# Mutating a nanobody against Ursidibacter maritimus RecA

The starting design is a nanobody that lies across a mostly helical surface of its target, a sequence annotated as recombinase RecA from Ursidibacter maritimus and possibly just one domain of it.

Target: MKKFLTVFALTAGFSANVMAADFPKVCEEYFELAAEWLEKSGQQGEVQKAALDVIKQQFAEVPKDAQEEACKQALVEIKKALGK

Starting nanobody: QVQLQESGGGLVQAGGSLRLSCAVSGSTSSVKVMDWYRQAPGKQRELVASLASNGKTVYADSVKGRFTITRDNAKNTVYLQMNSLKPEDTAVYYCHALSLDRARGYKFENYWGQGTQVTVSS

Co-folded model of the target and the binder:
């Protein structure tokens, strides 16, 4: 148990960082634009973080092999909303 | 497709309490964050309290310990309990919803209520 936990802790540190960045790159782009949109809508600081967490949870529920397409669709909409 | 209706504002003496309500109707399952904002005359609109669908809350420093945001999912209603009111709390209070609907292209939308006046007399 401790040996597996030690390996998991090292992997978890690395995996936690990887899991936080485990979305396709197009999703990471979307999350950056979503943060910008939220800020322009008056949602900053802790509120922006809370909103982004819920948004990321929404996309995490999409099957892995469908995430890229979902984020591409969302990216089109957010760019339009931002005038880009 | 989300409609917000505030109620519960009014005139109250300093040290008193009010409970604001925000009834949410329409596509309520798409709502991810519910907030209260306020705007005093001549000032910019400011955040008062926020409640995310995952249960996370955020409060402005000026209201921490005095105000509490809660949700009744069965009634689709968000509340702001305001205790120990001060003249500085005088403002129009606005309910705000952030929605994201996967079925409708993952489009973000902001919805605002019409506001309810809170006046705290000294």
């Amino acid at each position: 148990m401790k040996k597996f936990l030690t390996v998991f802790a090292l992997t978890a540190g690395f995996s936690a960082n990887v899991m936080a960045a485990d979305f396709p790159k197009v999703c990471e782009e979307y999350f950056e634009l979503a943060a910008e949109w939220l800020e322009k809508s008056g949602q900053q600081g802790e509120v922006q973080k809370a909103a982004l967490d819920v948004i990321k949870q929404q996309f995490a529920e999409v099957p892995k092999d469908a995430q890229e397409e979902a984020c591409k669709q969302a990216l089109v909409e957010i760019k339009k909303a931002l005038g880009k | 497709q989300v409609q917000l209706q505030e109620s519960g504002g009014g005139l109250v003496q300093a040290g008193g309490s009010l409970r604001l309500s925000c009834a949410v109707s329409g596509s309520t399952s798409s709502v991810k964050v519910m907030d209260w904002y306020r705007q005093a005359p001549g000032k910019q609109r400011e955040l008062v309290a926020s409640l995310a669908s995952n249960g996370k809350t955020v409060y402005a420093d000026s209201v921490k310990g005095r105000f509490t945001i809660t949700r009744d999912n069965a009634k689709n209603t968000v509340y702001l309990q305001m205790n120990s009111l001060k003249p500085e709390d005088t403002a129009v209070y606005y309910c705000h919803a952030l929605s994201l609907d996967r079925a409708r292209g993952y489009k973000f939308e902001n919805y605002w209520g019409q506001g309810t006046q809170v006046t705290v007399s000294s």

Every structure and every verdict on binding here is predicted by a model, not measured. Residues are numbered sequentially along each chain, with no antibody numbering scheme.

The binder's CDR3 sets Leu98, Leu100, Tyr106 and Phe108 against a largely hydrophobic target patch that includes Trp37, Leu38, Ile55 and Phe59, while its Arg102 forms a salt bridge with target Glu61. CDR2 lies along the target helix bearing Glu46, Val47, Ala50 and Val54, and Lys32 in CDR1 hydrogen-bonds to target Gln58.

Each design mutates the reference, the best binder so far, and is compared with it. Mutations are carried forward only when a design becomes the reference.

## p.Val58Leu

With leucine at CDR2 position 58, the design is less likely to bind, by the model. Leucine keeps valine's contacts with target Glu46 and Val47 and also reaches Ala50. The added contact brings no benefit, so shape may matter more here than reach.

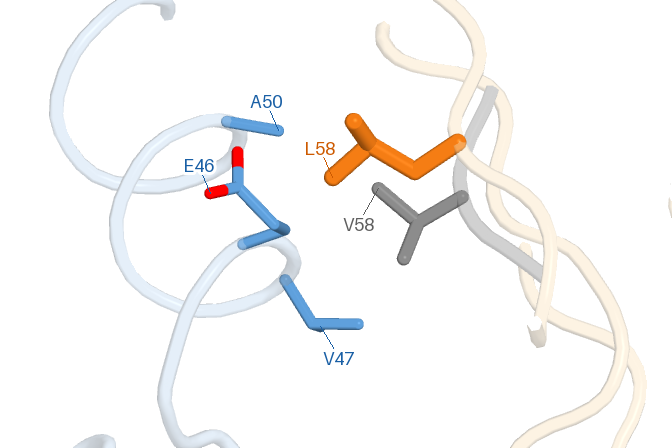
Close-up of p.Val58Leu by target Glu46, Val47 and Ala50, with the old side chain gray, the new one orange and target residues blue. The close-ups each come from a single predicted structure, whose polar contacts are dashed; only those that persist from model to model count as bonds in the text.

## p.Tyr106Phe

Removing the hydroxyl from Tyr106 in CDR3 leaves the predicted chance of binding about the same. The ring stays against target Phe59 and Ala74, trading Ala70 and Gln73 for Gln58 and Val62. The hydroxyl appears dispensable.

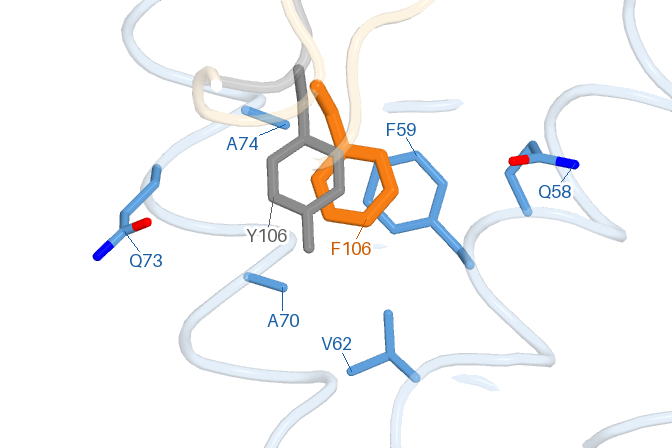
p.Tyr106Phe with target Gln58, Phe59, Val62, Ala70, Gln73 and Ala74.

## p.Asn54Asp + p.Leu100Phe + p.Gly105Tyr

The model rates this design about as likely to bind as the reference. Binder position 54 swaps contact with target Val54 for a hydrogen bond to Gln57. Phe100 extends leucine's contact with target Ile55 to Gln58 and Phe59, while position 105 stays peripheral. The binder's Tyr106 gains a backbone hydrogen bond to target Tyr30, but its Lys32 loses the one to Gln58. Gains and losses may cancel.

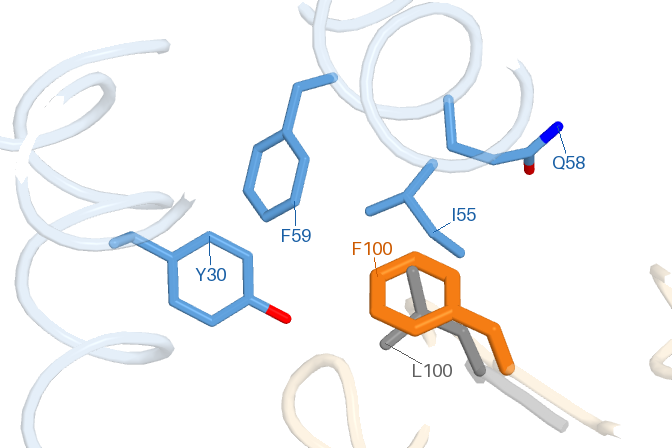
p.Leu100Phe with target Tyr30, Ile55, Gln58 and Phe59.

## p.Tyr106Leu

Leucine at 106 makes binding far less likely, by the model. Tyrosine rested on target Phe59, Ala70, Gln73 and Ala74, whereas the mutant cannot be placed reliably. Since phenylalanine is tolerated, the site seems to need a flat ring as well as hydrophobicity.

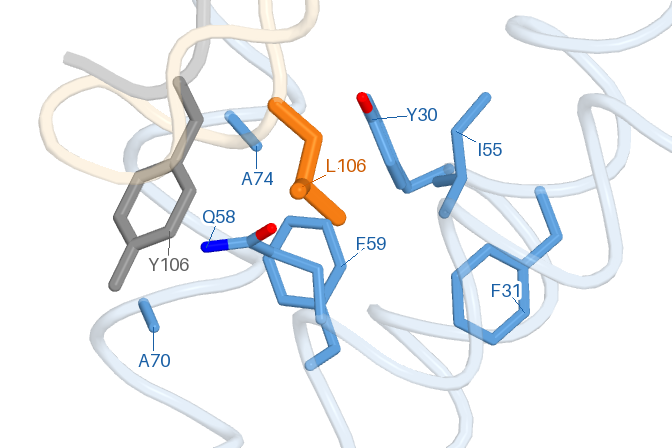
p.Tyr106Leu overlaid on the earlier design's pose, near target Tyr30, Phe59, Ala70 and Ala74.

## p.Ser53Tyr + p.Asn54His + p.Lys107His

Together these mutations make no real difference to the modelled likelihood of binding. His54 retains asparagine's contact with target Val54 and adds a hydrogen bond to Asp53. Binder positions 53 and 107 only graze the target before and after, which may explain the tolerance.

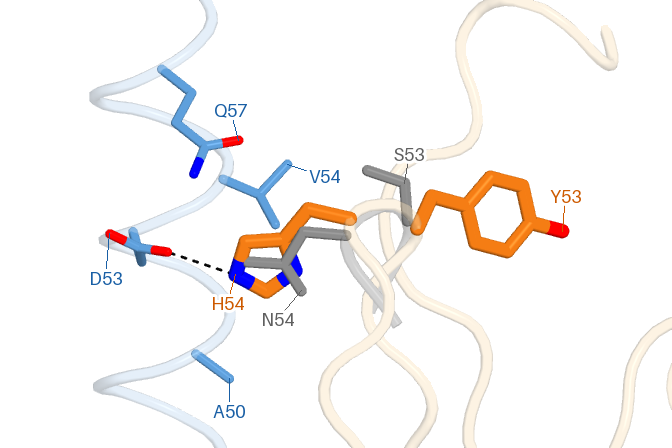
p.Asn54His and p.Ser53Tyr with target Ala50, Asp53, Val54 and Gln57.

## p.Val58Tyr

Tyrosine at 58 leaves the nanobody less likely to bind in the model. The ring touches target Glu46 and Ala50 but gives up valine's contact with Val47. Like leucine, it is larger and lacks valine's branch next to the backbone, suggesting that a compact, β-branched side chain fits better.

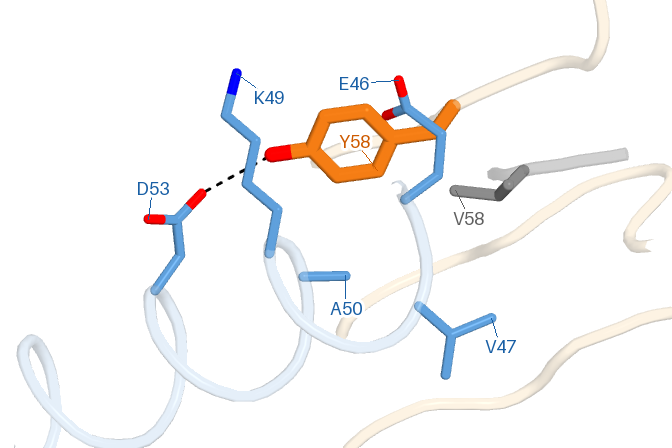
p.Val58Tyr with target Glu46, Val47, Lys49, Ala50 and Asp53.

## p.Ser53Arg + p.Leu98Met + p.Gly105Ala

By the model, this combination is less likely to bind. Met98 keeps leucine's contact with target Trp37 but exchanges Leu38 for Ile55. Arg53 remains marginal, Ala105 settles against target Gln73, and binder Asp35 gains a hydrogen bond to target Gln43. Losing the Leu38 contact could be the cost, though no mutation is isolated.

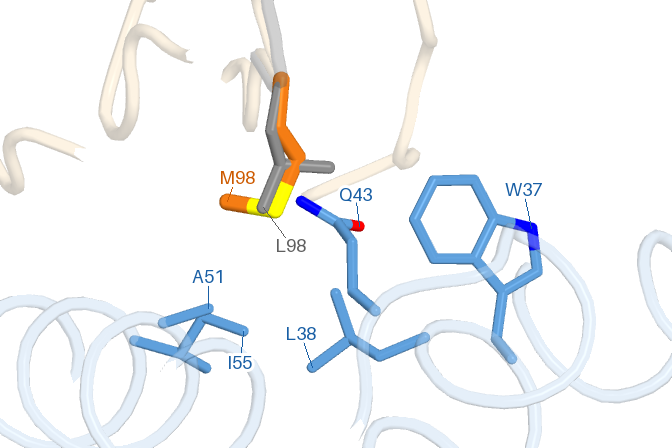
p.Leu98Met with target Trp37, Leu38, Gln43, Ala51 and Ile55.

## p.Ser53Ile + p.Tyr106Phe + p.Phe108Trp

The predicted chance of binding falls with this set. Ile53 now rests against target Val54, and Phe106 shifts toward target Gln58 and Val62. Trp108 keeps target Trp37 and Ile55, loses Ala34 and Ile78, and gains Leu38 and a hydrogen bond to Tyr30. Binder Tyr37 also bonds to target Gln43. Phe106 alone is neutral, so the bulky tryptophan or Ile53 is the likelier cause.

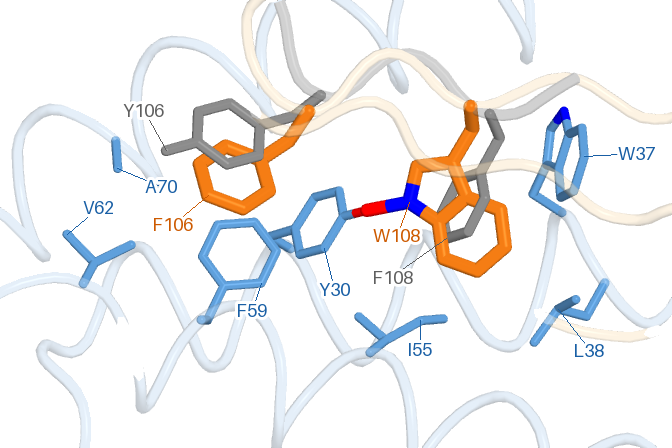
p.Phe108Trp and p.Tyr106Phe with target Tyr30, Trp37, Leu38, Ile55, Phe59, Val62 and Ala70.

## p.Leu98Ala

Trimming Leu98 to alanine gives a design that the model finds far less likely to bind. Leucine lay against target Trp37 and Leu38, and without it no dependable pose emerges. A methyl group is probably too short to cover these large hydrophobic residues.

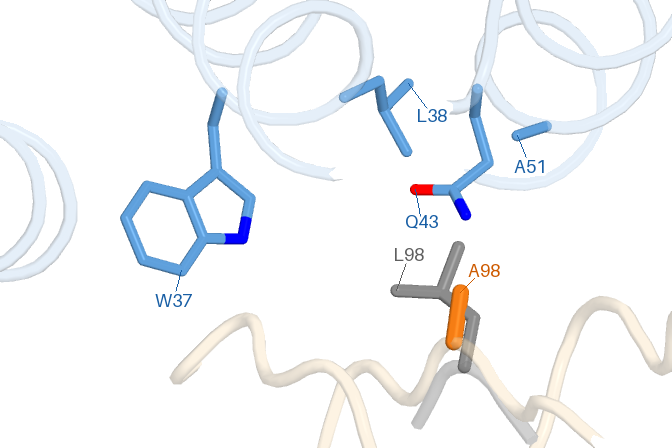
p.Leu98Ala with target Trp37, Leu38, Gln43 and Ala51.

## p.Leu100Phe + p.Tyr106Lys + p.Glu109Asp

Binding becomes far less likely in the model with these CDR3 mutations. The pose is too uncertain to assign contacts. Phe100 has appeared in a neutral design, and Glu109 only brushed target Trp37. Suspicion therefore falls on Lys106, which replaces the ring beside target Phe59 with a flexible, charged chain.

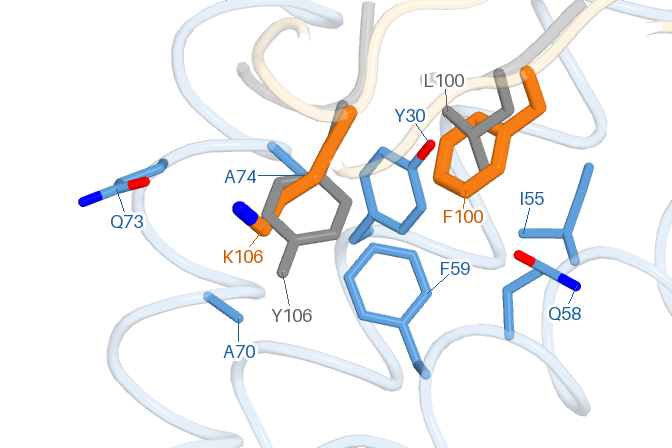
p.Tyr106Lys and p.Leu100Phe with target Tyr30, Ile55, Gln58, Phe59, Ala70 and Ala74.

## p.Asp35Leu

Leucine at CDR1 position 35 is about as likely to bind as aspartate, by the model. Both skim target Val47, leucine also skims Gln43, and binder Tyr37 gains a hydrogen bond to that glutamine. Position 35 seems too loosely engaged for its charge to matter much.

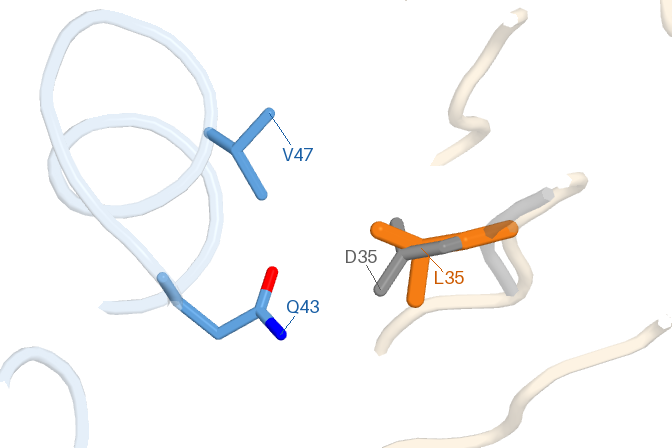
p.Asp35Leu with target Gln43 and Val47.

## p.Thr28Ile + p.Lys56Arg + p.Val58Ile

This design is more likely to bind, by the model, and becomes the reference. Lys56 only lay against target Ala50, while Arg56 keeps that contact and forms salt bridges with Glu46 and Asp53. Its broad guanidinium group suits these acidic neighbors. Ile58 preserves valine's β-branch and its contacts with target Glu46 and Val47, and position 28 makes no lasting contact either way. Arginine is the plausible driver, but it is not tested alone.

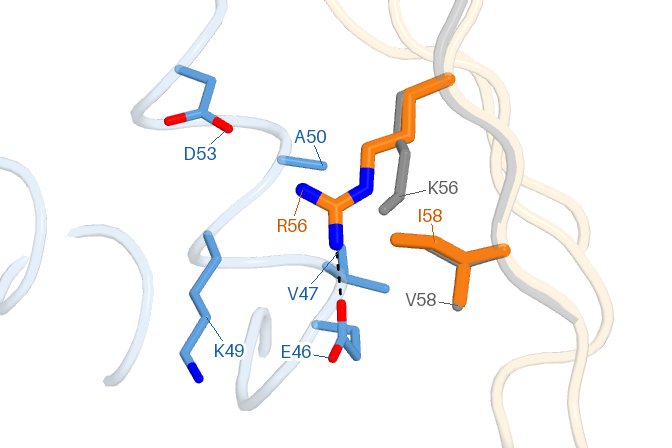
p.Lys56Arg and p.Val58Ile by target Glu46, Val47, Ala50 and Asp53, with the old binder overlaid on the new pose.

## p.Lys32Asn + p.Ser53Gln + p.Ile58Arg

Against the new reference, the model judges this design far less likely to bind. It finds no reliable placement. The mutations remove Lys32, which touched target Val54 and hydrogen-bonded to Gln58, and put a long, charged side chain where isoleucine met target Val47. Either could be responsible, while position 53 had little contact to lose.

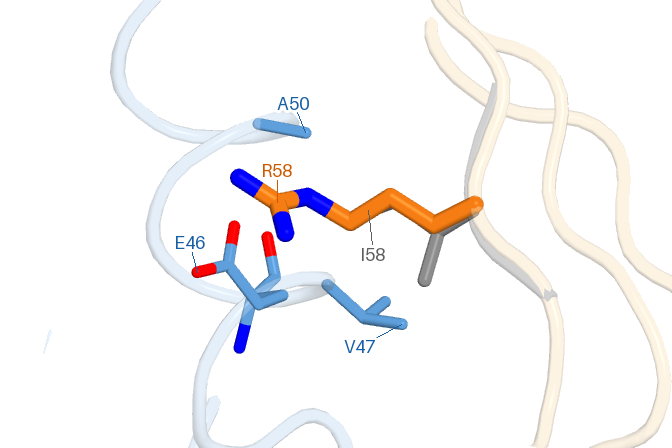
p.Ile58Arg overlaid on the earlier design's pose, near target Glu46, Val47 and Ala50.

## p.Ile58Ala + p.Arg102Ser + p.Glu109Asp

These shorter side chains make the design far less likely to bind, according to the model. Ala58 still touches target Glu46 and Val47, Ser102 loses arginine's light contact with target Glu61, and Asp109 drifts off target Trp37. Elsewhere, binder Lys32, Leu98 and Asn110 lose contacts with target Gln58, Leu38 and Ser41, respectively, although binder Asp35 and Ser50 gain others. The interface may loosen broadly, with no single mutation clearly to blame.

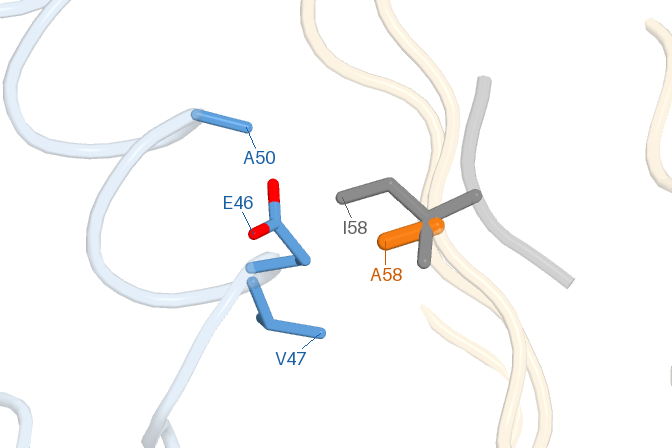
p.Ile58Ala with target Glu46, Val47 and Ala50.

## p.Phe108Leu

With leucine at CDR3 position 108, the design is far more likely to bind, by the model, and becomes the reference. Leucine keeps phenylalanine's contacts with target Trp37 and Ile55 but drops Ala34 and Ile78, and binder Asn54 leaves target Val54. These losses do not explain the gain. A smaller side chain may seat more easily, which would also fit the setback in the design containing Trp108.

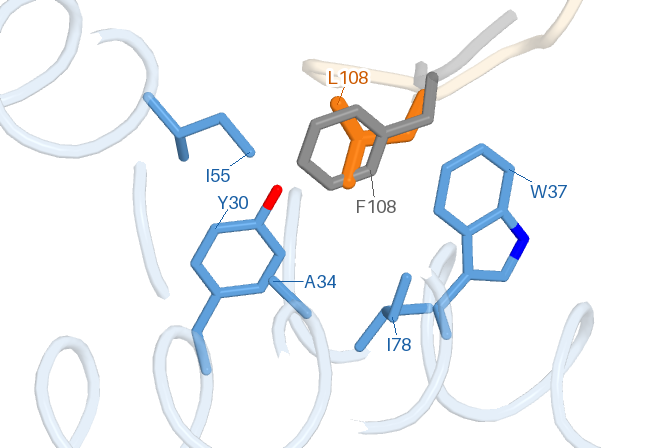
p.Phe108Leu with target Tyr30, Ala34, Trp37, Ile55 and Ile78.

## p.Tyr106His

Histidine at 106 leaves the modelled odds of binding essentially unchanged. Like tyrosine, it contacts target Phe59, Ala70 and Ala74. Even a smaller, more polar ring serves, supporting the idea that flat, aromatic shape is what counts.

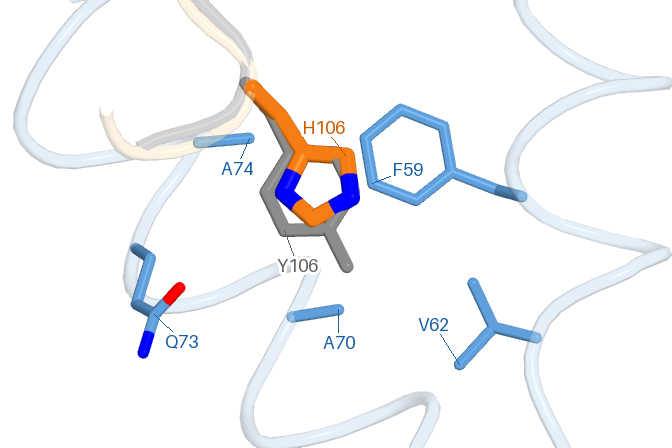
p.Tyr106His with target Phe59, Val62, Ala70, Gln73 and Ala74.

## p.Gly55His + p.Arg56Gly + p.Leu100Phe

The model considers this design less likely to bind. Gly56 forfeits arginine's salt bridges with target Glu46 and Asp53 and its contact with Ala50, while binder position 55 stays off the interface. Phe100 adds target Ile55 and Phe59 to leucine's contact with Gln58, and binder Tyr106 regains target Gln73. The lost salt bridges probably outweigh the added packing.

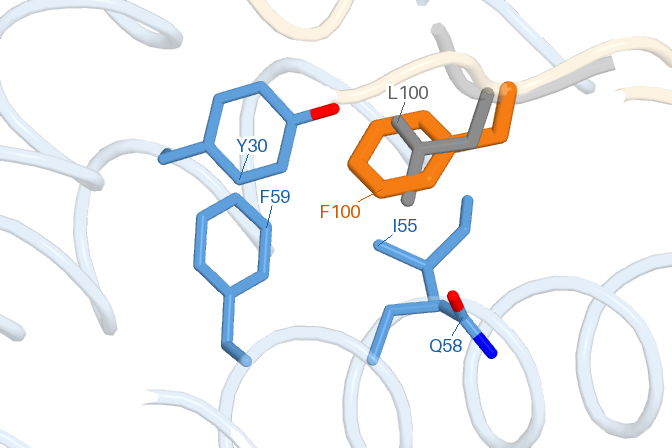
p.Leu100Phe with target Tyr30, Ile55, Gln58 and Phe59.

## The final design and the target's preferences

The best design carries p.Thr28Ile + p.Lys56Arg + p.Val58Ile + p.Phe108Leu. By the model, it is far more likely to bind than the starting design, and its interface is predicted with confidence.

Final nanobody: QVQLQESGGGLVQAGGSLRLSCAVSGSISSVKVMDWYRQAPGKQRELVASLASNGRTIYADSVKGRFTITRDNAKNTVYLQMNSLKPEDTAVYYCHALSLDRARGYKLENYWGQGTQVTVSS

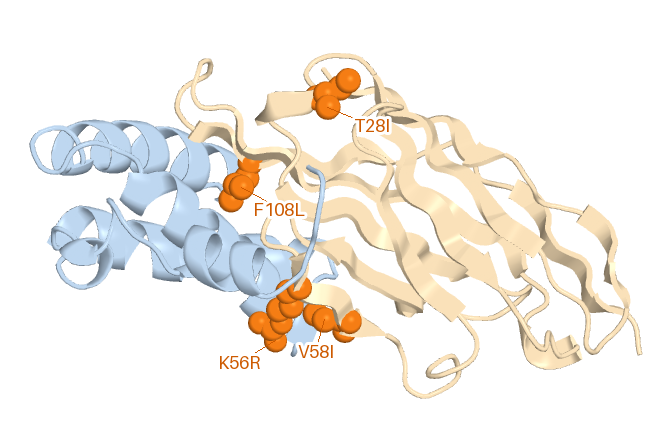
The whole final complex, with the target pale blue, the binder pale orange and side chains that differ from the start as orange spheres.

In CDR3, the predictions favor leucine at 98 against target Trp37 and Leu38, leucine rather than phenylalanine at 108 against Trp37 and Ile55, and an aromatic ring at 106 beside Phe59. In CDR2, they favor valine or isoleucine at 58 against target Val47 and, on evidence from combined mutations, arginine at 56 between Glu46 and Asp53.

The final model also retains polar links from binder Lys32 to target Gln58, Arg102 to target Glu61, and Asn110 to target Ser41 and Gln43, none of them tested alone. Binder positions 35, 54 and 107 appear more permissive.

The predictions argue against alanine at binder position 98, leucine or lysine at 106, leucine or tyrosine at 58, and probably extra bulk at 108. On this surface, well-fitted shape and complementary charge appear to count for more than added contacts.